# Fitting a nanobody to the helical face of a DUF1330 protein

How can a binder cover nonpolar side chains that lie among charged ones? This site on a DUF1330 domain-containing protein from Gammaproteobacteria mixes alanine, proline, leucine and isoleucine with glutamates and arginine. Burying the first group is generally favorable, while the second needs water or a polar partner.

Target sequence: MRFEMLVGLNLSNESLYTAYREAMAPLLTAHEGGFGCDFKVSEVLKAPADTGDATSINRVFTIYFASEQQKDAFFNHEAYQAIKAEYFEKSVNSTTIIASYFNTN

Starting nanobody: EVQLVESGGGLVQAGGSLRLFCAASGFTLSNSLVAWLRQAPGKRREWVALILSDGRTFYADSVKDRFTISRDNAKNTVSLQMNSLKPEDTAIYFCARGAGGGEALWGQGTQVTVSS

Computed backbone of the complex, before any changes:
């Protein structure tokens, strides 16, 4: 059973976001993580009134880890924080965690 | 074709040193994030060291101050200098780079065996 999140992003720079994916992937793999489905969004048709940034989501994906402990270890890792600051924060306007759940794969 | 090839592994006594190399073909390593990972028998693959595109380096606590990651621009390689080796450093070592989809690319690995 793995921990999984369904995430929506508002990307401002697709090329720099691609560089983020390249940079974080070895560390993600070391934490037994990966990406599942991964979509470019053509249009947001409906969003809850209290989710502000959800109306501008243009990328949706799932990201998974072998456990919630591995997810926490990954996102708190000092190398990840450096990668986030260099790439993610410069390419993503907002992040929406749509759902979190446990999955059998 | 994009490939990574690890080399420099071998058998060494505890307290000894080895230098591993990661060579790339089909792309340039000189401004890429590169990671060293290792996998011991019966254990999960773990990260060891990485070097960011801007040259900053990070190390796992278990290898900090003993291992040094560096680039060689002339040879399009990244290396891992391993000093003060311990039996627990015994593993297959992989160098890795990410793909745009967030998947890691790595080679077949190089074996490091540290005897007591």
């Amino acid at each position: 059973m793995r921990f999984e999140m369904l995430v929506g992003l508002n990307l401002s720079n697709e090329s720099l976001y691609t560089a983020y994916r390249e940079a974080m992937a070895p560390l993600l793999t070391a934490h037994e993580g990966g990406f599942g489905c991964d979509f470019k969004v053509s249009e947001v048709l409906k969003a809850p009134a209290d989710t502000g940034d959800a109306t501008s989501i243009n990328r949706v994906f799932t990201i998974y880890f072998a456990s919630e402990q591995q997810k926490d270890a990954f996102f708190n890792h000092e190398a990840y924080q450096a990668i986030k600051a260099e790439y993610f924060e410069k390419s993503v306007n907002s992040t929406t965690i749509i759902a979190s759940y446990f999955n059998t794969n | 074709e994009v490939q990574l090839v690890e080399s420099g592994g071998g058998l060494v006594q505890a307290g000894g040193s080895l230098r591993l190399f990661c060579a790339a073909s089909g792309f340039t390593l000189s401004n890429s994030l590169v990671a060293w990972l290792r996998q011991a028998p019966g254990k999960r693959r773990e990260w060891v060291a990485l070097i960011l595109s801007d040259g900053r380096t990070f190390y796992a606590d278990s290898v900090k101050d003993r291992f040094t990651i560096s680039r060689d621009n002339a040879k399009n390689t990244v290396s891992l200098q391993m000093n003060s080796l311990k039996p627990e450093d015994t593993a297959i070592y992989f160098c890795a780079r990410g793909a745009g989809g967030g998947e890691a690319l790595w080679g077949q690995g190089t074996q490091v065996t540290v005897s007591s």

All structures and binding outcomes here come from computation, and none has been measured. Numbering runs sequentially along each chain and follows no antibody scheme. Each step mutates the template, the best nanobody so far, and is compared with it.

## Step 1: L52W, S53I, F58Y, G101D

What do these CDR2 and CDR3 mutations do together? Predicted affinity is about unchanged, so the template stays. W52 rests against target A82, I83 and Y87, and Y58 hydrogen-bonds to target E78. However, the hydrogen bond to target Y87 and the polar links to target E22 disappear, perhaps cancelling those gains.

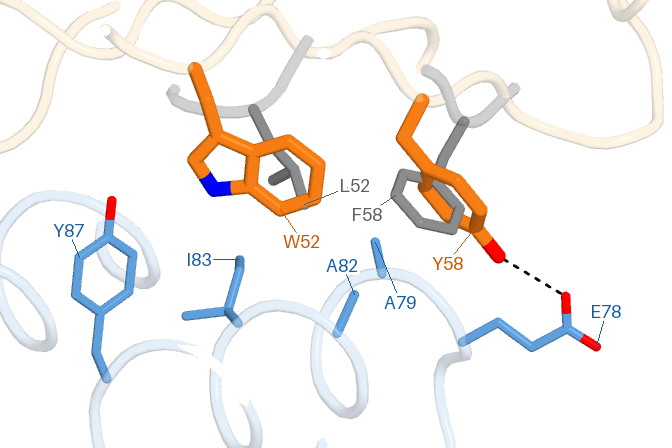
F58Y and L52W, with old side chains gray, new ones orange, and target E78, A79, A82, I83 and Y87 blue. Each close-up shows one of several predicted models, with close polar atoms joined by dashes; the discussion ignores those that don't recur across predictions.

## Step 2: G100M, G101P, G102L

What if this CDR3 glycine run is replaced? The variant is predicted to bind far worse and has no reliable pose. The glycines lie near target R21, which hydrogen-bonds to the backbone of binder G101. The loop may need their small size or flexibility.

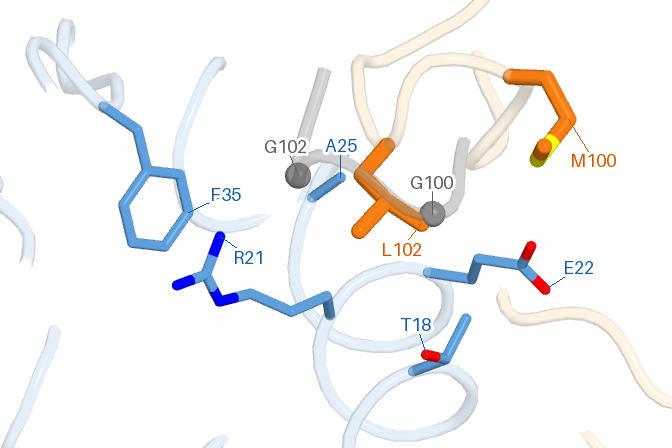
G102L and G100M near target T18, R21, E22, A25 and F35.

## Step 3: G100L

How does leucine at 100 fare alone? Predicted affinity falls. Glycine grazes target T18, R21 and E22, whereas leucine grazes only T18, and binder G101 loses its hydrogen bond to R21. The bulk probably displaces the loop.

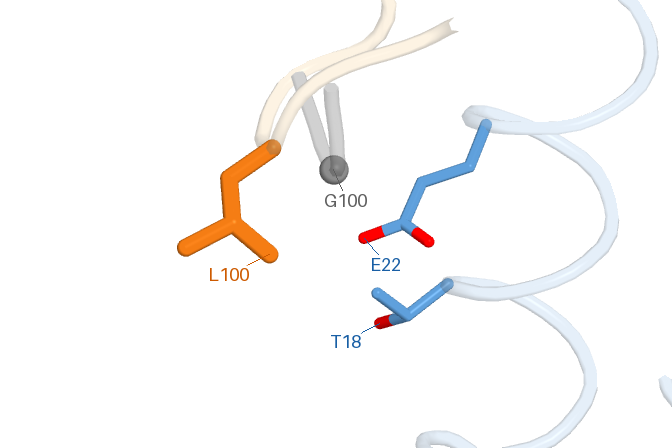
G100L beside target T18 and E22.

## Step 4: S53V, D54T, G100Y, G102T

What comes of branched side chains plus a tyrosine? The modelled interaction gets much weaker, with no dependable pose. The mutations remove an acid near target E86, but also the hydroxyl bonded to target Y87 and two loop glycines. Their effects cannot be separated.

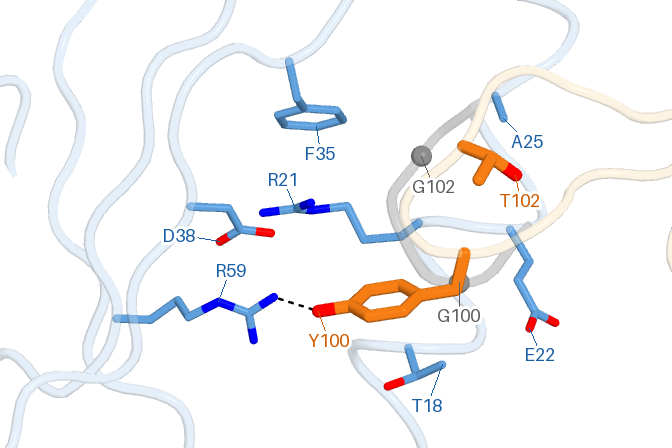
G100Y and G102T near target T18, R21, E22 and F35.

## Step 5: R56F

What happens when a CDR2 arginine becomes aromatic? The variant is inferior by the score. R56 forms a salt bridge with target E86, while phenylalanine finds no lasting partner, and binder G98 loses its bond to target E22. A positive charge may suit these acidic surroundings better.

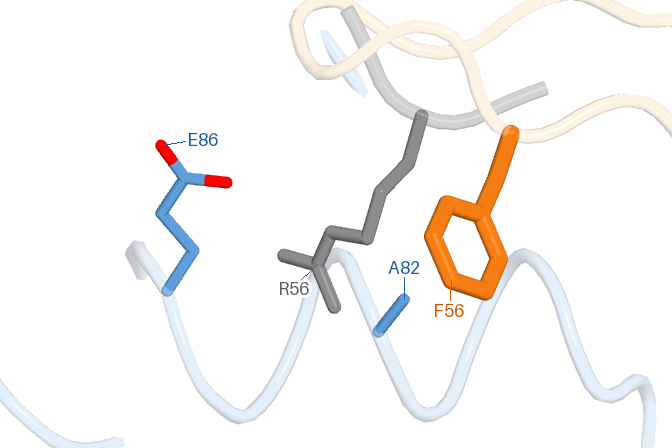
R56F beside target A82 and E86.

## Step 6: G98N

How does position 98 respond to asparagine? Predicted affinity falls sharply, and the binder cannot be placed with confidence. G98 makes a backbone-to-backbone hydrogen bond with target E22, an approach that probably leaves little room for a side chain.

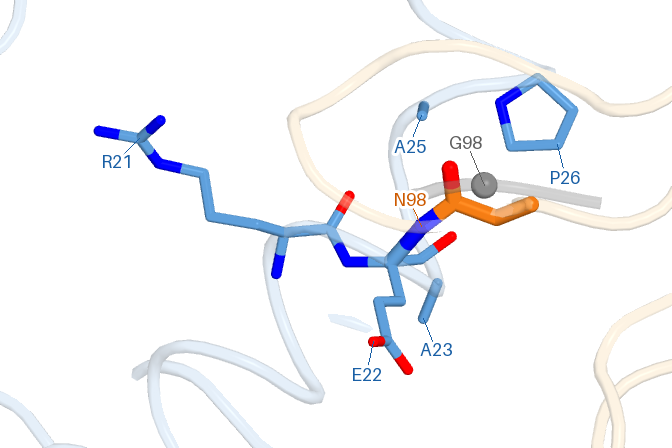
G98N near target R21, E22, A25 and P26.

## Step 7: L52N, S53L, G102R

What if CDR2's polarity is rearranged and CDR3 gains an arginine? The variant is predicted to bind far worse, and its pose is uncertain. In the template, L52 skims target A82 and I83, S53 bonds to target Y87, and G102 lies near target R21. Crowding or charge repulsion at 102 could contribute.

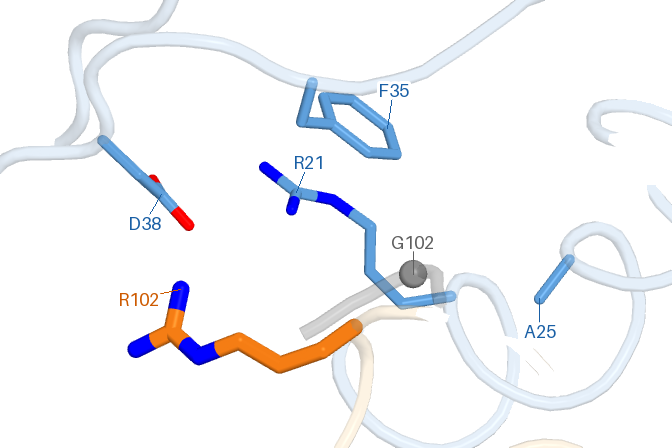
G102R near target R21, A25, F35 and D38.

## Step 8: L33Y, L50I, F58I

What does reshaping these nonpolar side chains do? The modelled interaction gets weaker. Y33 hydrogen-bonds to the backbone of target E22 and A23 but gives up leucine's packing on I83. I50 makes only glancing contact, and I58 leaves target E78 and A79. Lost packing may outweigh the new bonds.

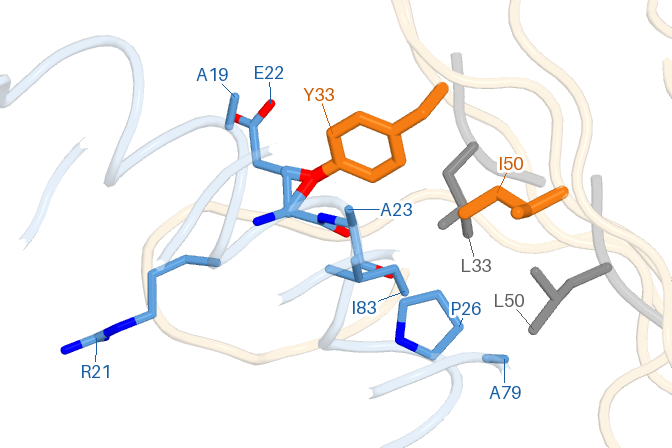
L33Y and L50I near target E22, A23, A79 and I83.

## Step 9: N31G, L52M, D54N

How do glycine, methionine and asparagine fare together? Predicted affinity rises, and all three enter the template. M52 settles against target A82 and I83, which leucine only skimmed, while N54 removes a negative charge near target E86. Either could explain the gain, which comes despite the loss of binder R56's salt bridge. Position 31 has no stable contact before or after.

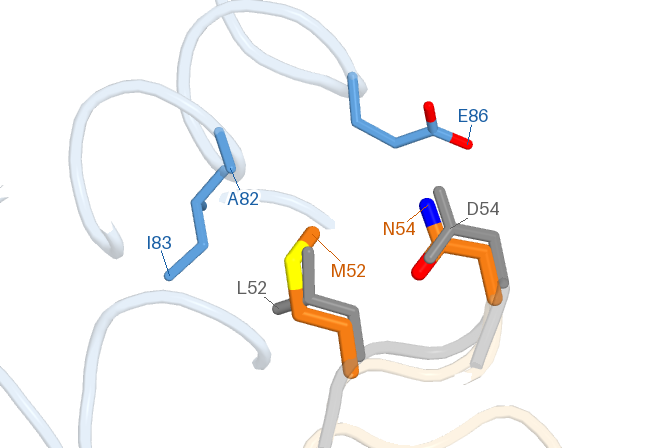
L52M and D54N beside target A82, I83 and E86.

## Step 10: G98K, G102Y, A104G

What if bulk is redistributed along CDR3? The variant is far inferior by the score and lacks a trustworthy pose. Large residues replace glycines lying near target A25, plausibly crowding it, and position 104 loses the methyl that rested on target T29.

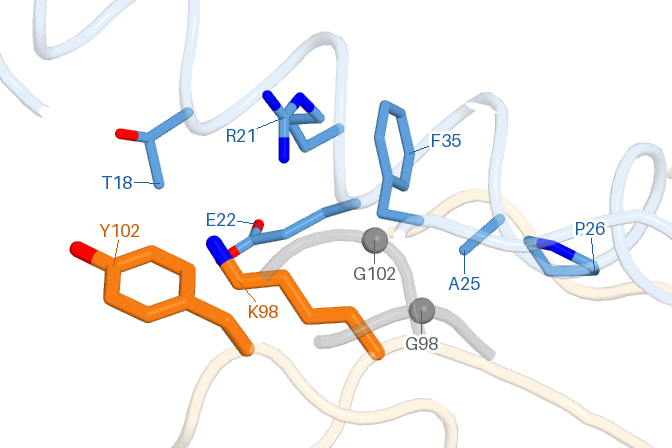
G98K and G102Y, laid onto the template's pose, near target R21, E22, A25 and F35.

## Step 11: F58I

What does isoleucine at 58 do by itself? The variant is predicted to bind worse. Both residues contact target E78, A79 and A82, so those partners do not explain the drop. The interface may shift, since binder D61 approaches the like-charged E78 and the bond to target R21 is lost.

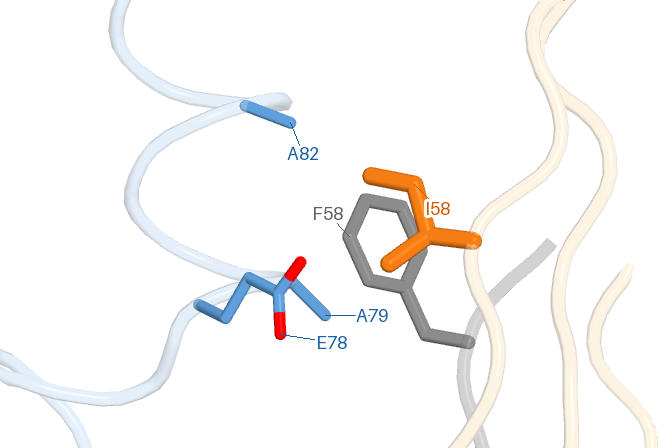
F58I against target E78, A79 and A82.

## Step 12: L33T

What follows from a smaller, more polar CDR1 residue? The modelled interaction gets stronger, and T33 joins the template. Leucine contacts target A23, P26 and I83, while threonine keeps only A23. The contacts do not account for the gain, though a compact residue may fit more easily.

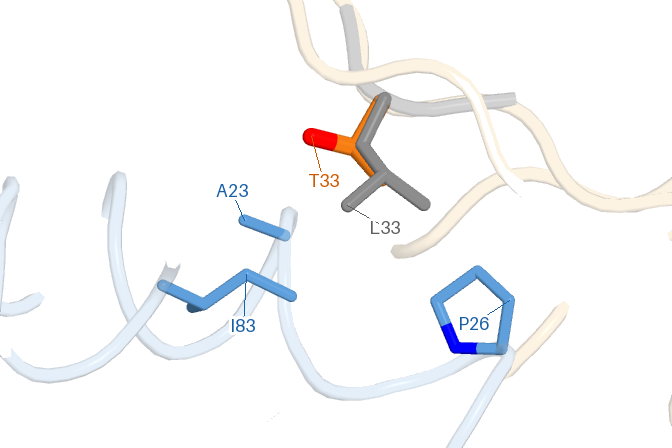
L33T near target A23, P26 and I83.

## Step 13: G100A

Does a methyl group at 100 matter? Predicted affinity stays about level, and the template keeps glycine. Alanine brushes the same target residues, T18, R21 and E22, so this position seems to accommodate a methyl more readily than leucine's bulk.

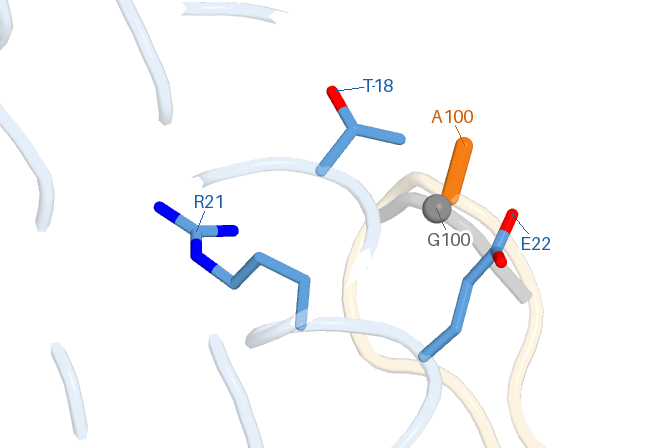
G100A beside target T18, R21 and E22.

## Step 14: M52L, S53L, E103L, A104L

What is the effect of four leucines? Predicted affinity falls steeply. L52 keeps target I83 but loses A82 and E86, and L53 trades the hydrogen bond to target Y87 for packing. L103 finds no steady partner. L104 spreads over target A25, P26 and T29, evidently without compensating.

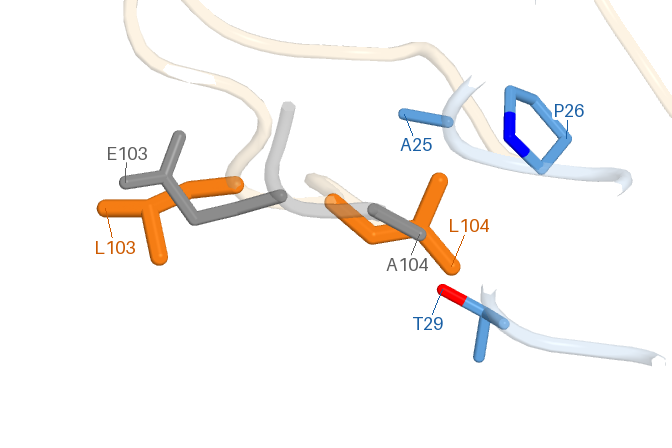
A104L and E103L near target A25, P26 and T29.

## Step 15: A35G, M52Y, G100Y, G102D

How does this set, with its two tyrosines, compare? It is predicted to bind far worse. Y52 hydrogen-bonds to the backbone of target A79, and Y100 to target R59. Yet packing on target A82, E86 and T29 is reduced, and binder G101's bond to target R21 disappears, suggesting a poorer overall fit.

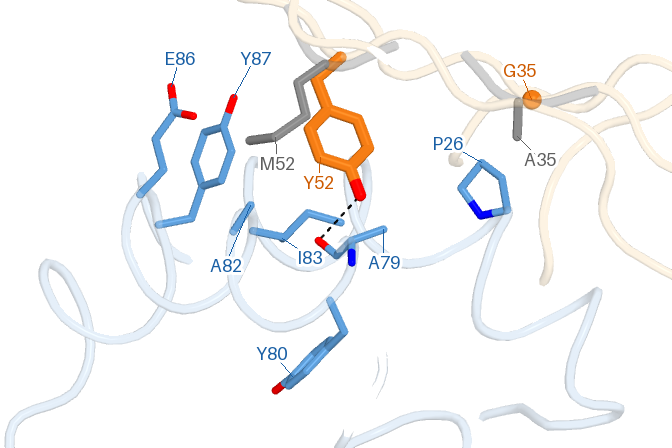
M52Y and A35G near target P26, A79, A82 and I83.

## Step 16: F58Y, G100Y, G101D

And tyrosines at 58 and 100, with aspartate at 101? The modelled interaction gets much weaker. Y100 again reaches target T18, R21 and R59, but D101 lacks the bond to R21, and Y58 no longer lies against target E78. The other two mutations appeared in the neutral step 1, which casts suspicion on G100Y without isolating it.

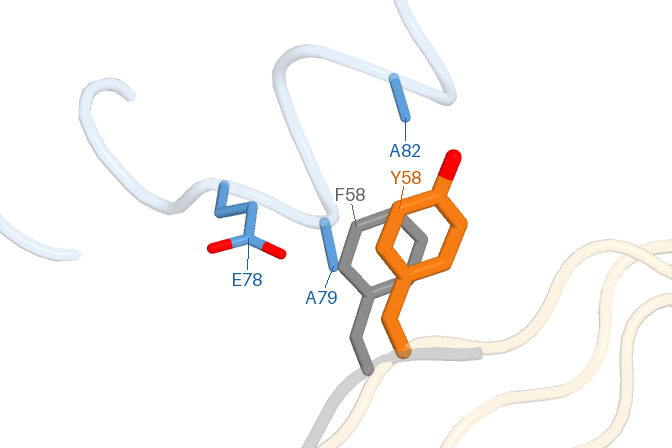
F58Y beside target E78, A79 and A82.

## Step 17: S53G, A99L, G101N, A104V

What if CDR2 is trimmed while CDR3 grows? The variant is superior by the score and becomes the template. V104 rests on target A25 instead of T29, and binder A35 and A96 close onto target P26. L99, like alanine, only grazes target R21 and E22. The hydrogen bonds from 53 and 101 are lost, so closer nonpolar packing may explain the gain, though no single mutation can be credited.

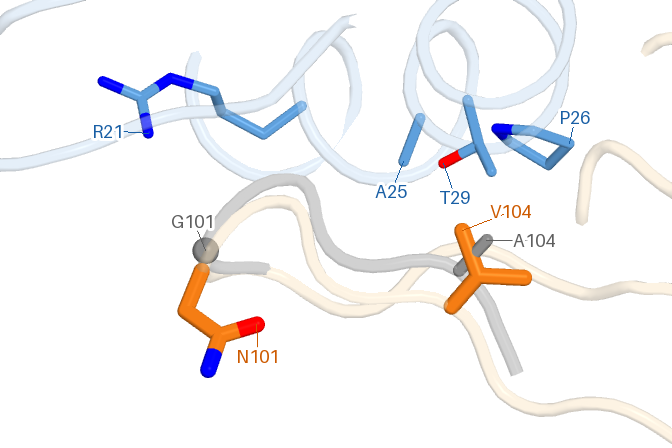
A104V and G101N near target R21, A25, P26 and T29.

## Step 18: M52R, Y59L, G100K

How do added positive charges and a leucine fare? Predicted affinity falls sharply. R52 forms a salt bridge with target E86 but leaves A82, K100 presses on target T18 and E22, and L59 loses a faint contact with target E78. Binder A35 and A96 also lose their packing on target P26, a cost the bridge may not repay.

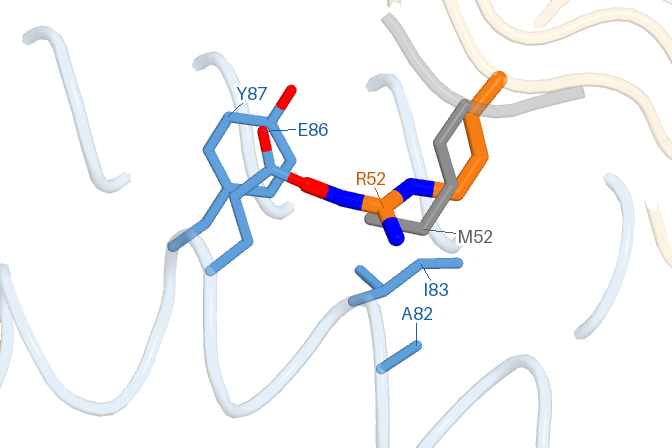
M52R beside target A82, I83, E86 and Y87.

## Step 19: A96V, G98L, N101Y

What happens when these CDR3 residues are enlarged? The variant is predicted to bind far worse, with no credible pose. A96 and G98 both adjoin target P26, while N101 skims target R21 and F35. Crowding at 98 would agree with step 6.

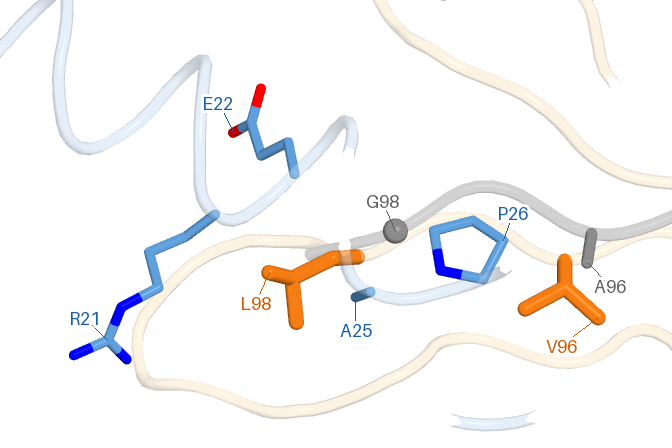
G98L and A96V near target R21, E22, A25 and P26.

## The resulting nanobody and what the target wants

The best design comes from step 17 and is predicted to bind far better than the start, with a confidently modelled interface. It carries N31G, L33T, L52M, S53G, D54N, A99L, G101N and A104V.

Final sequence: EVQLVESGGGLVQAGGSLRLFCAASGFTLSGSTVAWLRQAPGKRREWVALIMGNGRTFYADSVKDRFTISRDNAKNTVSLQMNSLKPEDTAIYFCARGLGNGEVLWGQGTQVTVSS

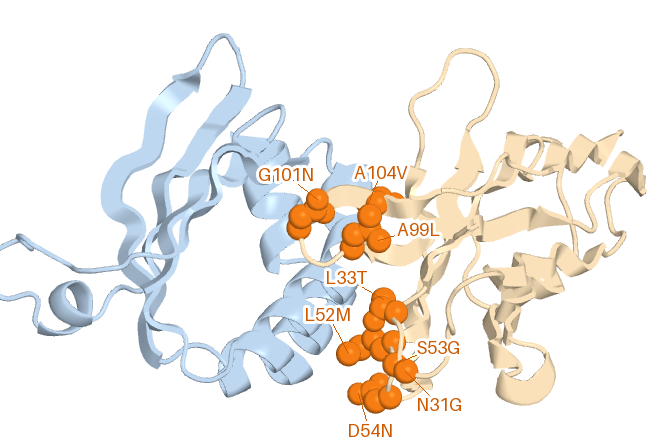
The final complex, with the target pale blue, the binder pale orange and the mutated side chains as orange spheres.

The predictions favor compact binder residues along the target helix bearing A23, A25 and P26, supplied by T33, A35, A96 and V104. Around target A79, A82 and I83, they favor an aromatic ring at binder position 58 and, less certainly, flexible methionine at 52 with a neutral residue at 54. The framework matters too: binder L37, W47 and W106 cover target A30, L27 and T29, respectively. Binder R44 and R97 pair with target E32 and E22.

The predictions also favor keeping G98, R56 and glycine or alanine at 100. Glycine looks safest at 102, although it is only ever replaced alongside other mutations. They disfavor bulk at 98, 100 and 102, and new hydrogen bonds or salt bridges that come at the expense of close packing.